The target was ribonuclease P protein component 1 from Archaea, a subunit of the enzyme that trims the 5′ ends of transfer RNA precursors.

Target sequence: MRKRDALMLYGGEVIGLKIKVTDSLDPTLIGREGWIVDESEKTLIMNVGERGEITVPKKGLRFTVEDFVDSHPSAAIISKLGRVEMDGNMLLHRHHSRLKKVDKIIYSKKGRKEV

The starting design was a helical minibinder of 92 residues: SAAEYRAEFLAGGRQFLRQARAFEELVRDPEYRESLRDLREELEPVERLRAALARGEHSEEAYEEYFRMERQVLRRIVLALGEAKEARRRRQ

Here is the predicted structure of the unmutated complex.
Amino acid sequence: MRKRDALMLYGGEVIGLKIKVTDSLDPTLIGREGWIVDESEKTLIMNVGERGEITVPKKGLRFTVEDFVDSHPSAAIISKLGRVEMDGNMLLHRHHSRLKKVDKIIYSKKGRKEV
Amino acid sequence: SAAEYRAEFLAGGRQFLRQARAFEELVRDPEYRESLRDLREELEPVERLRAALARGEHSEEAYEEYFRMERQVLRRIVLALGEAKEARRRRQ
Repeated sequence: MRKRDALMLYGGEVIGLKIKVTDSLDPTLIGREGWIVDESEKTLIMNVGERGEITVPKKGLRFTVEDFVDSHPSAAIISKLGRVEMDGNMLLHRHHSRLKKVDKIIYSKKGRKEV
Repeated sequence: SAAEYRAEFLAGGRQFLRQARAFEELVRDPEYRESLRDLREELEPVERLRAALARGEHSEEAYEEYFRMERQVLRRIVLALGEAKEARRRRQ
């Protein structure tokens, strides 16, 4: 993923994305699928249908973006990239704080293209 | 600080307004109007408070109260929008 695309993706809003957990420090979360309805600095809150809401730690989390609400601000970048897998370590801090820190978060891996 | 809360308030408004607008369009659909009436009524005071806070500077407490109300309603709006999208796909 290009650095510019990573800045747009990780600097954007995650509430309103439908995701599937592909990796987690808690293996019982792997395979869970649902809508991100809220976030804190260290967690995502997912609605997983009739089973309600689960709290998903961002540390060590990887997930694919499966869908998004029609009006989602990141719709264009997600559509451009196609299959999107996100690293939850890059989502530490709430969205507003991420907007101010997105370059630092990405460059914490020495400015590598990996995100 | 109140300045930090105001900066967060201004930065977050775009997301909230986009989702609220999409939700209002969903509620116009007769299929969803009845089932989402209560949520629409919960949205109205949040929108009024946001409009009131958009001018001037306010206390930390005022912004904190607004953020709590915004988060509660936004969570439910996002879920309603997502479930409606899934329901439309199932009918096709």

The site on the target consisted mostly of strands and loops. It offered nonpolar surface at Ile15, Gly16, Trp35, Val37 and Val69, and abundant negative charge from Glu13, Asp38, Glu53, Asp67 and Asp70. The binder met it with its first and third helices, the third supplying both aliphatic and basic side chains. Every structure and binding effect described here was predicted by computation, not measured.

Trial 1 changed the binder's Glu8 to Tyr, Arg75 to Ser, Lys85 to Glu and Glu86 to Tyr. Predicted binding was greatly reduced relative to the starting design, which remained the running best. The original residues had formed salt bridges with the target: Glu8 with Arg94, Arg75 with Glu53, Lys85 with Asp67 and Asp70, and Glu86 with Lys18. The variant could not be placed reliably. Losing these pairs and bringing an acid toward the aspartates probably both hurt, though no mutation could be singled out.

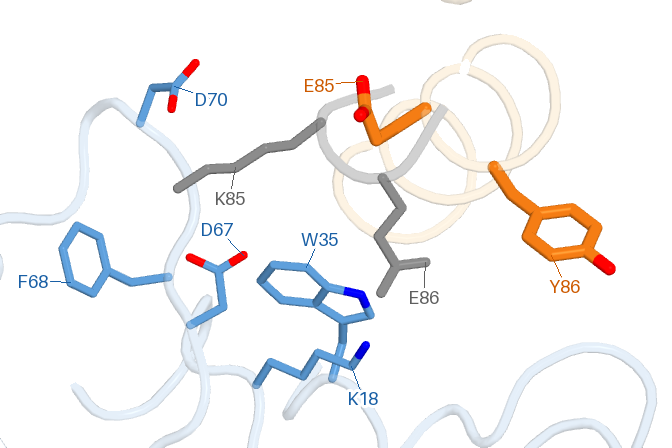
Lys85 to Glu and Glu86 to Tyr are overlaid on the earlier pose, with old side chains gray, new ones orange and target residues, including Lys18, Trp35, Asp67 and Asp70, blue. Each close-up shows one of several predicted models, with close polar atoms joined by dashes; the text goes by what most predictions agree on, which may be fewer bonds.

Trial 2 changed Gln19 to His in the binder's first helix, and the variant was predicted to bind better. The glutamine had only grazed the target's Val69, His72 and Pro73. The histidine hydrogen-bonded to target Glu13 and Ser71 and packed against the serine, while the binder shifted on the site. A rigid ring able to donate and accept hydrogen bonds apparently suited these polar loop residues. This became the running best.

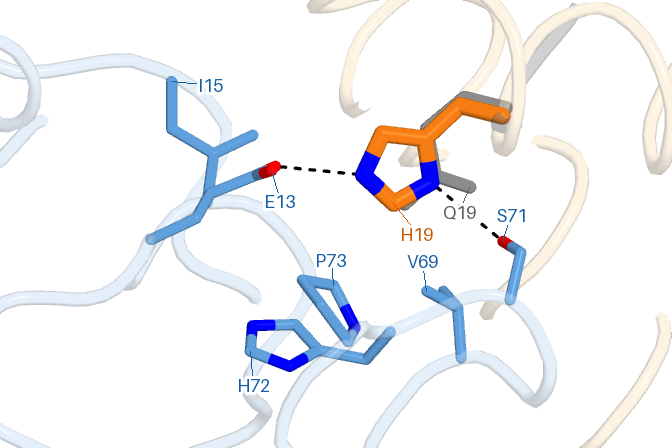
Gln19 to His is shown with target Glu13, Val69, Ser71, His72 and Pro73.

In trial 3, Arg18 to Leu, Arg71 to His and Arg75 to Phe together sharply reduced predicted binding. Binder Arg18 had packed against target Pro73 and hydrogen-bonded to the backbone of Ser71, a residue the leucine hardly reached. His71 made a hydrogen bond to target Asp38 in place of a salt bridge, and Phe75 kept contact with target Val37 but could not pair with Glu53. The pose moved, and the lost positive charge was a plausible cause of the decline.

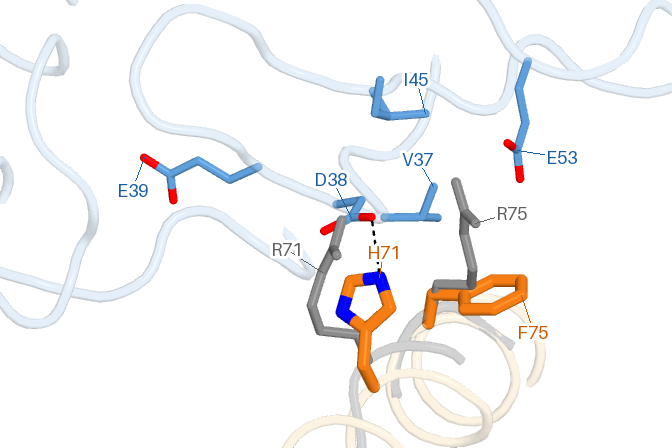
Arg75 to Phe and Arg71 to His are shown with target Val37, Asp38 and Glu53.

Trial 4 combined Ala22 to Asn, Arg75 to Trp and Arg89 to Lys, giving a design predicted to bind worse. Asn22 made no lasting contact, and Lys89 preserved the salt bridge to target Asp67. The tryptophan spread over target Val37, Asp38, Ile45 and Glu53, but gave up the ion pair with Glu53. As the binder shifted, its His19 also lost the hydrogen bond to target Ser71. Broader packing seemingly did not repay these losses.

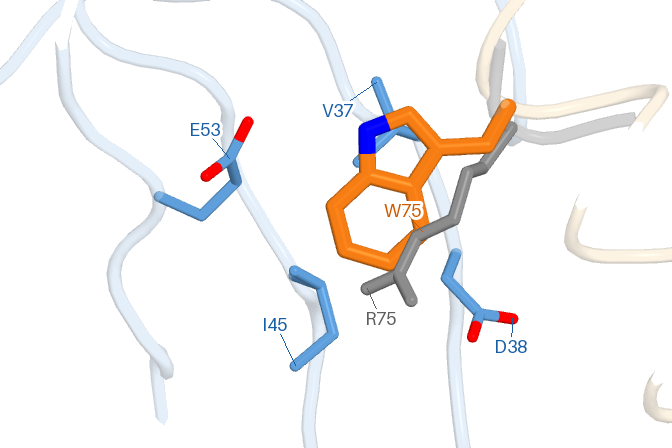
Arg75 to Trp is shown with target Val37, Asp38, Ile45 and Glu53.

Trial 5, Glu41 to Arg, left predicted binding about the same. This position lay in the binder's second helix, and neither side chain engaged the target steadily. Although the first helix picked up contacts with target Arg94 and His96, a charge reversal away from the site brought no clear benefit and was not kept.

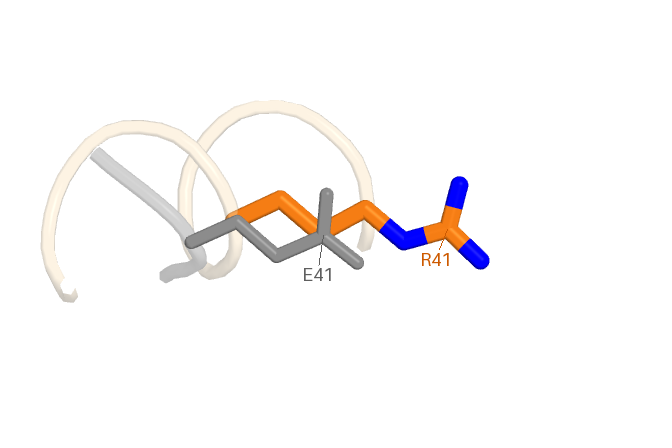
Glu41 to Arg is shown, with no target residue near enough to draw.

Trial 6 changed Arg75 to Lys, and predicted binding was essentially unchanged. Like the arginine, the lysine lay against target Val37 and formed a salt bridge with Glu53. This suggested that a long hydrocarbon stem ending in a positive charge met the position's needs, whichever basic group it carried. The running best retained arginine.

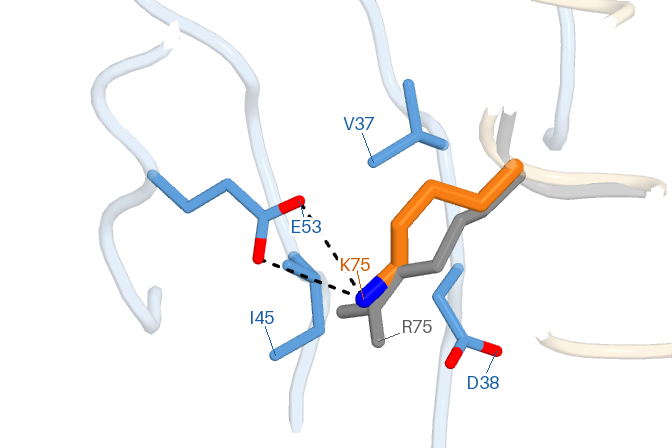
Arg75 to Lys is shown with target Val37, Asp38, Ile45 and Glu53.

Trial 7 introduced Arg71 to Asn, Arg75 to Glu, Lys85 to Ser and Glu86 to Tyr. The variant was predicted to bind far worse. The replaced side chains had tied the third helix to target Asp38, Glu53, Asp67, Asp70 and Lys18, and no dependable pose emerged without them. In the earlier arrangement, binder Glu75 would also have faced target Glu53, so repulsion may have compounded the lost attraction.

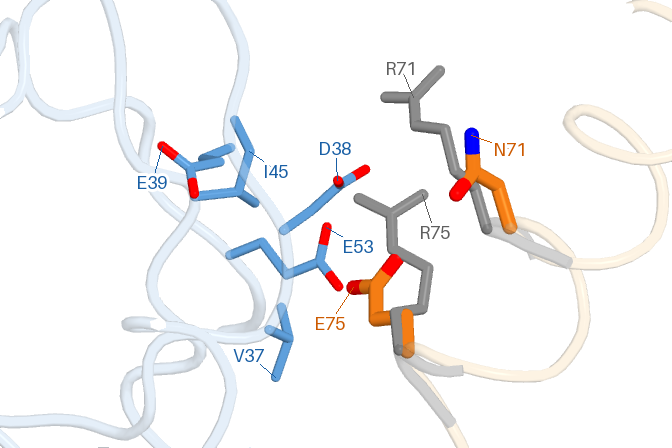
Arg75 to Glu and Arg71 to Asn are overlaid on the earlier pose beside target Val37, Asp38 and Glu53.

In trial 8, Glu8 to Val made no appreciable difference to predicted binding. In the running best, this first-helix glutamate rested against target His96, which the shorter valine merely brushed. That contact therefore seemed to contribute little. The mutation was not carried forward.

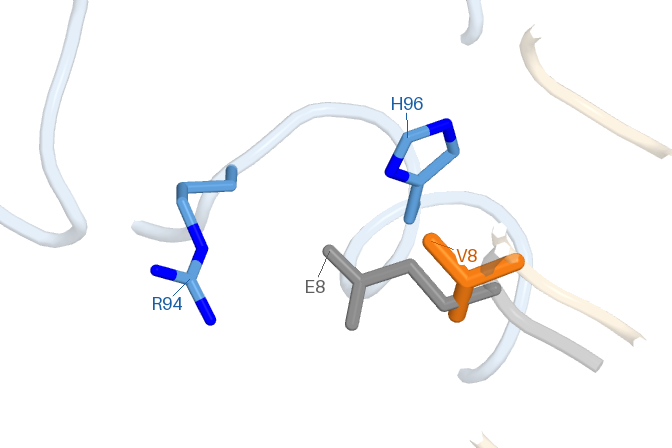
Glu8 to Val is shown with target Arg94 and His96.

Trial 9 changed Ala11 to Ser, Arg75 to Leu and Arg89 to Glu, and predicted binding was reduced. Ser11 only skimmed target His96. Leu75 packed against target Val37 and Glu53 without the former salt bridge, while Glu89 put a negative charge beside target Asp67, once the arginine's partner. Poorer charge matching was the likely explanation, even though binder Arg88 regained a salt bridge with target Asp70.

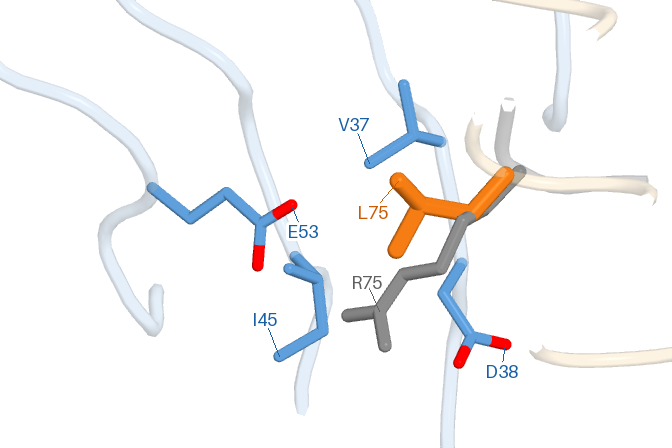
Arg75 to Leu is shown with target Val37, Asp38, Ile45 and Glu53.

Trial 10 brought together Leu79 to Ser, Leu81 to Ile, Glu86 to Val and Arg89 to His. Predicted binding fell steeply. The leucines had covered target Trp35, Asn47 and Val69, the glutamate had engaged target Lys18 and Trp35, and the arginine had paired with target Asp67. The variant's placement was too uncertain to read new contacts, but it had presumably sacrificed packing and polar anchoring at once.

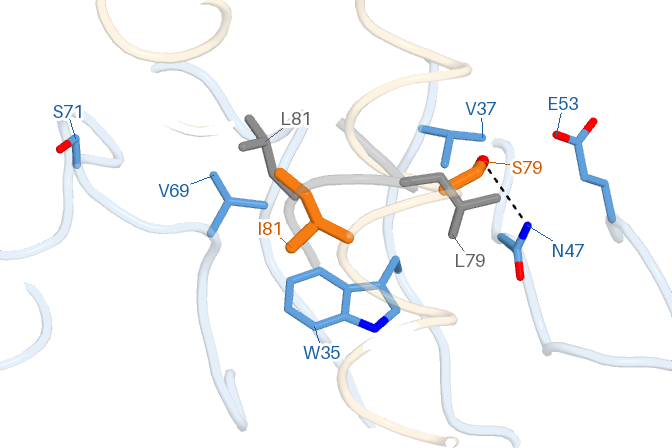
Leu79 to Ser and Leu81 to Ile are shown with target Trp35, Asn47 and Val69.

Trial 11 made Gln15 to His, Arg18 to Leu, Val78 to Leu and Leu79 to Pro, and the design was predicted to bind worse. His15 added a hydrogen bond to target Glu13, and Leu78 traded contact with target Ile15 for Gly16, Val37 and Val69. However, Leu18 lost the arginine's hold on target Ser71 and Pro73, and in the shifted pose neither binder position 79 nor 86 packed against target Trp35. Proline, which lacks a backbone amide hydrogen, may also have strained the third helix.

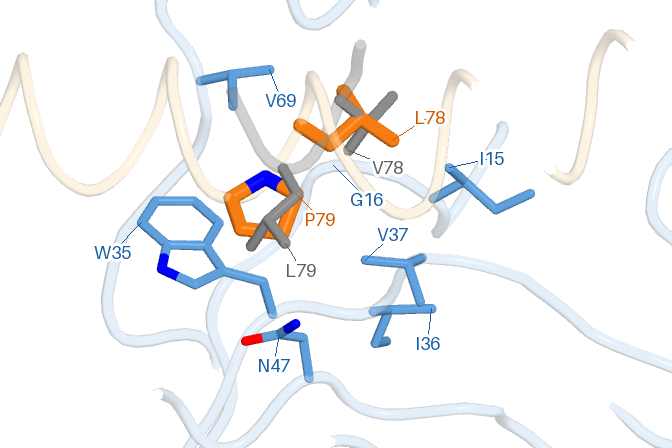
Val78 to Leu and Leu79 to Pro are shown with target Ile15, Gly16, Trp35, Val37, Asn47 and Val69.

Trial 12 combined Glu47 to Leu, Glu70 to Arg and Val78 to Ile, and predicted binding was improved. Binder positions 47 and 70 had no persistent target contact before or after. Whereas Val78 had packed only against target Ile15, the isoleucine kept that contact and reached Gly16, Val37 and Val69 too. One extra carbon on a similarly branched side chain probably filled this nonpolar patch better, although the mutation was not tested alone. All three entered the running best.

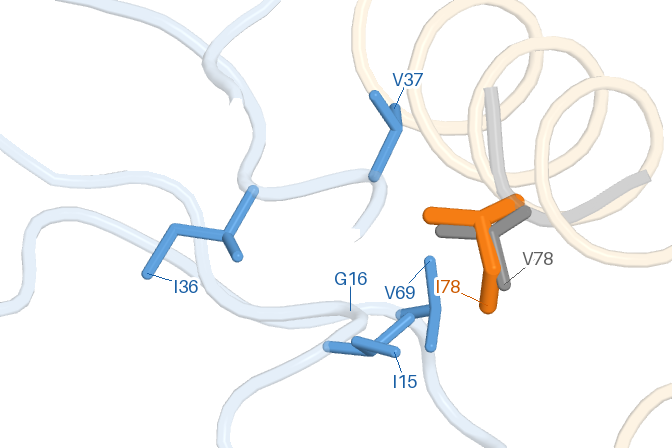
Val78 to Ile is shown with target Ile15, Gly16, Val37 and Val69.

Trial 13 changed Arg40 to Ala, Arg50 to Asn, Tyr66 to Gly and the newly placed Arg70 to Met. The result was predicted to bind better and became the running best. None of these binder positions held a steady contact with the target in either form. Elsewhere, binder Arg18 gained a salt bridge with target Glu13, and binder Arg71 no longer sat near the like charge of target Arg94, although some packing was lost. The effect may have been indirect, since contacts at the mutated positions did not explain it.

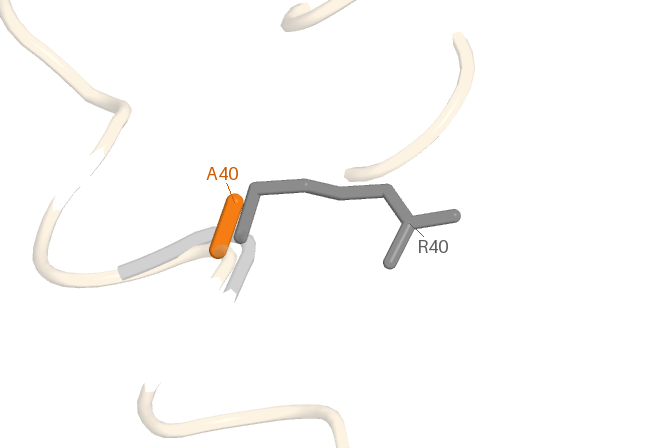
Arg40 to Ala is shown, with no target residue close enough to appear.

With Arg33 to Ala, Ala52 to Arg, Met69 to Gln and Arg88 to Leu, trial 14 left predicted binding much as it was. Only binder position 88 had been engaged, and the leucine gave up its salt bridge to target Asp70. That pair appeared dispensable, perhaps because binder Lys85 also paired with the same aspartate. None of the mutations was retained.

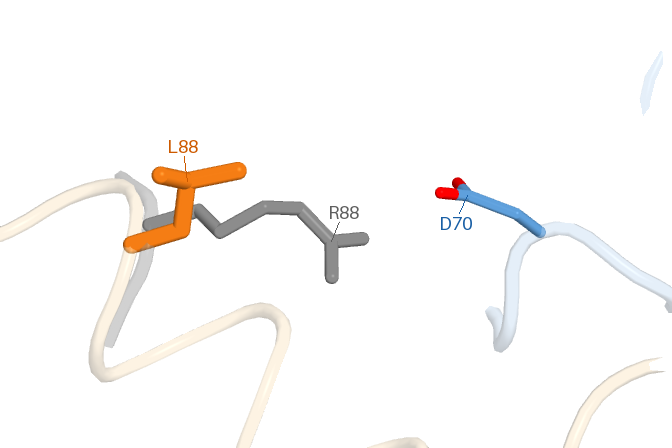
Arg88 to Leu is shown with target Asp70.

In trial 15, Arg18 to Lys reduced predicted binding. The arginine had formed a salt bridge with target Glu13 and lain against Pro73, whereas the lysine made only glancing contact with target Ser71. Binder Arg88 also lost its pairing with target Asp70. In contrast to position 75, charge alone seemed insufficient here, and arginine's longer reach and flat guanidinium group probably mattered.

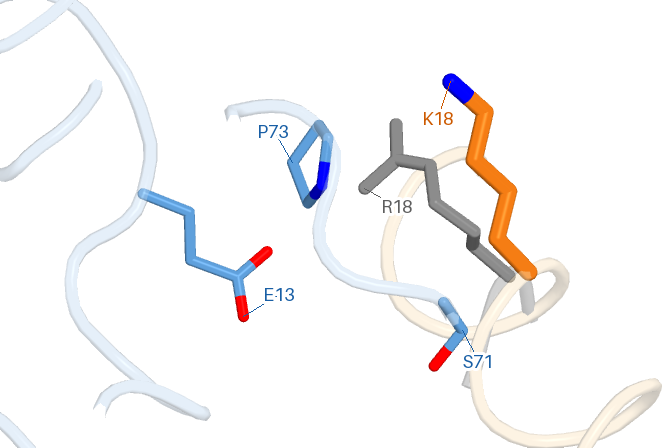
Arg18 to Lys is shown with target Glu13, Ser71 and Pro73.

Trial 16 introduced Leu79 to Gln, Gly82 to Ile and Arg88 to Asp, and the variant was predicted to bind much worse. Gln79 hydrogen-bonded to target Asn47 where the leucine had packed, Ile82 pressed against target Trp35, and Asp88 lost the salt bridge to target Asp70. The binder shifted, parting its Arg18, Leu74 and Ile78 from target Glu13, Ile15 and Gly16, respectively. Bulk in place of glycine may have propped the helix away from the surface, though the mutations could not be separated.

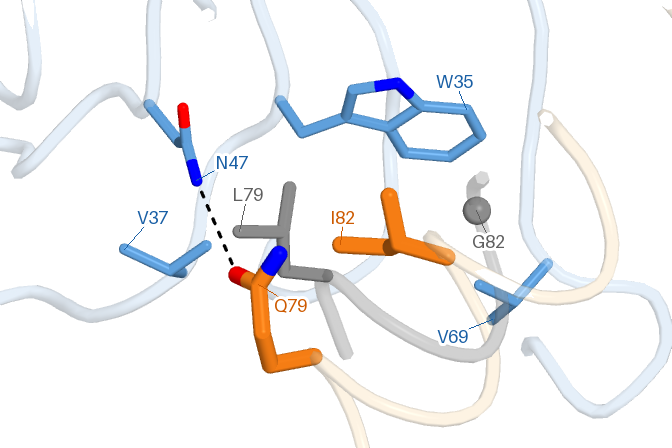
Leu79 to Gln and Gly82 to Ile are shown with target Trp35, Val37, Asn47 and Val69.

The best design overall came from trial 13. It had a confidently modelled interface and was predicted to bind far better than the start, from which it differed by Gln19 to His, Arg40 to Ala, Glu47 to Leu, Arg50 to Asn, Tyr66 to Gly, Glu70 to Met and Val78 to Ile.

Final sequence: SAAEYRAEFLAGGRQFLRHARAFEELVRDPEYRESLRDLAEELEPVLRLNAALARGEHSEEAYEEGFRMMRQVLRRIILALGEAKEARRRRQ

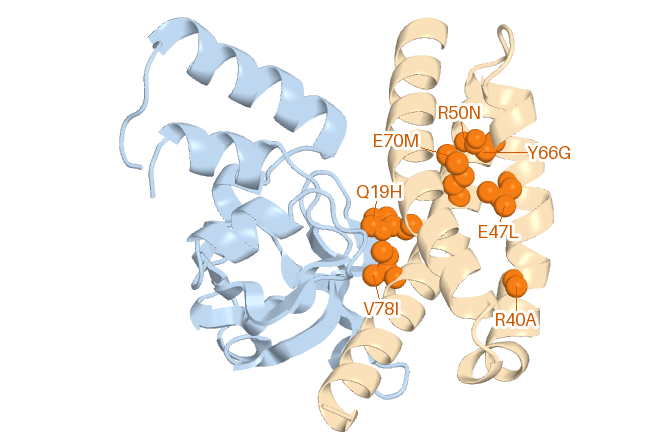
The final complex is shown with the target pale blue, the binder pale orange and side chains that differ from the start as orange spheres.

The predictions favored a third helix that matched the target's acids with basic side chains: Arg71 at Asp38, arginine or lysine at position 75 facing Glu53, Lys85 at Asp67 and Asp70, and Arg89 at Asp67. Binder Glu86 complemented target Lys18 and Trp35. Among these charges, the favored design packed the aliphatic Leu74, Ile78, Leu79 and Leu81 against the site and kept position 82 small. On the first helix, the predictions preferred Arg18 and His19 for the target loops bearing Glu13, Ser71 and Pro73, the clearest preferences because single mutations isolated them.

Binder positions 8 and 41 tolerated the substitutions tried alone, and position 88 accepted leucine. The predictions disfavored lysine at 18 and combinations that removed the positive charge at 75, set acids opposite the target's acids, replaced Leu79 with a polar residue or proline, or crowded position 82.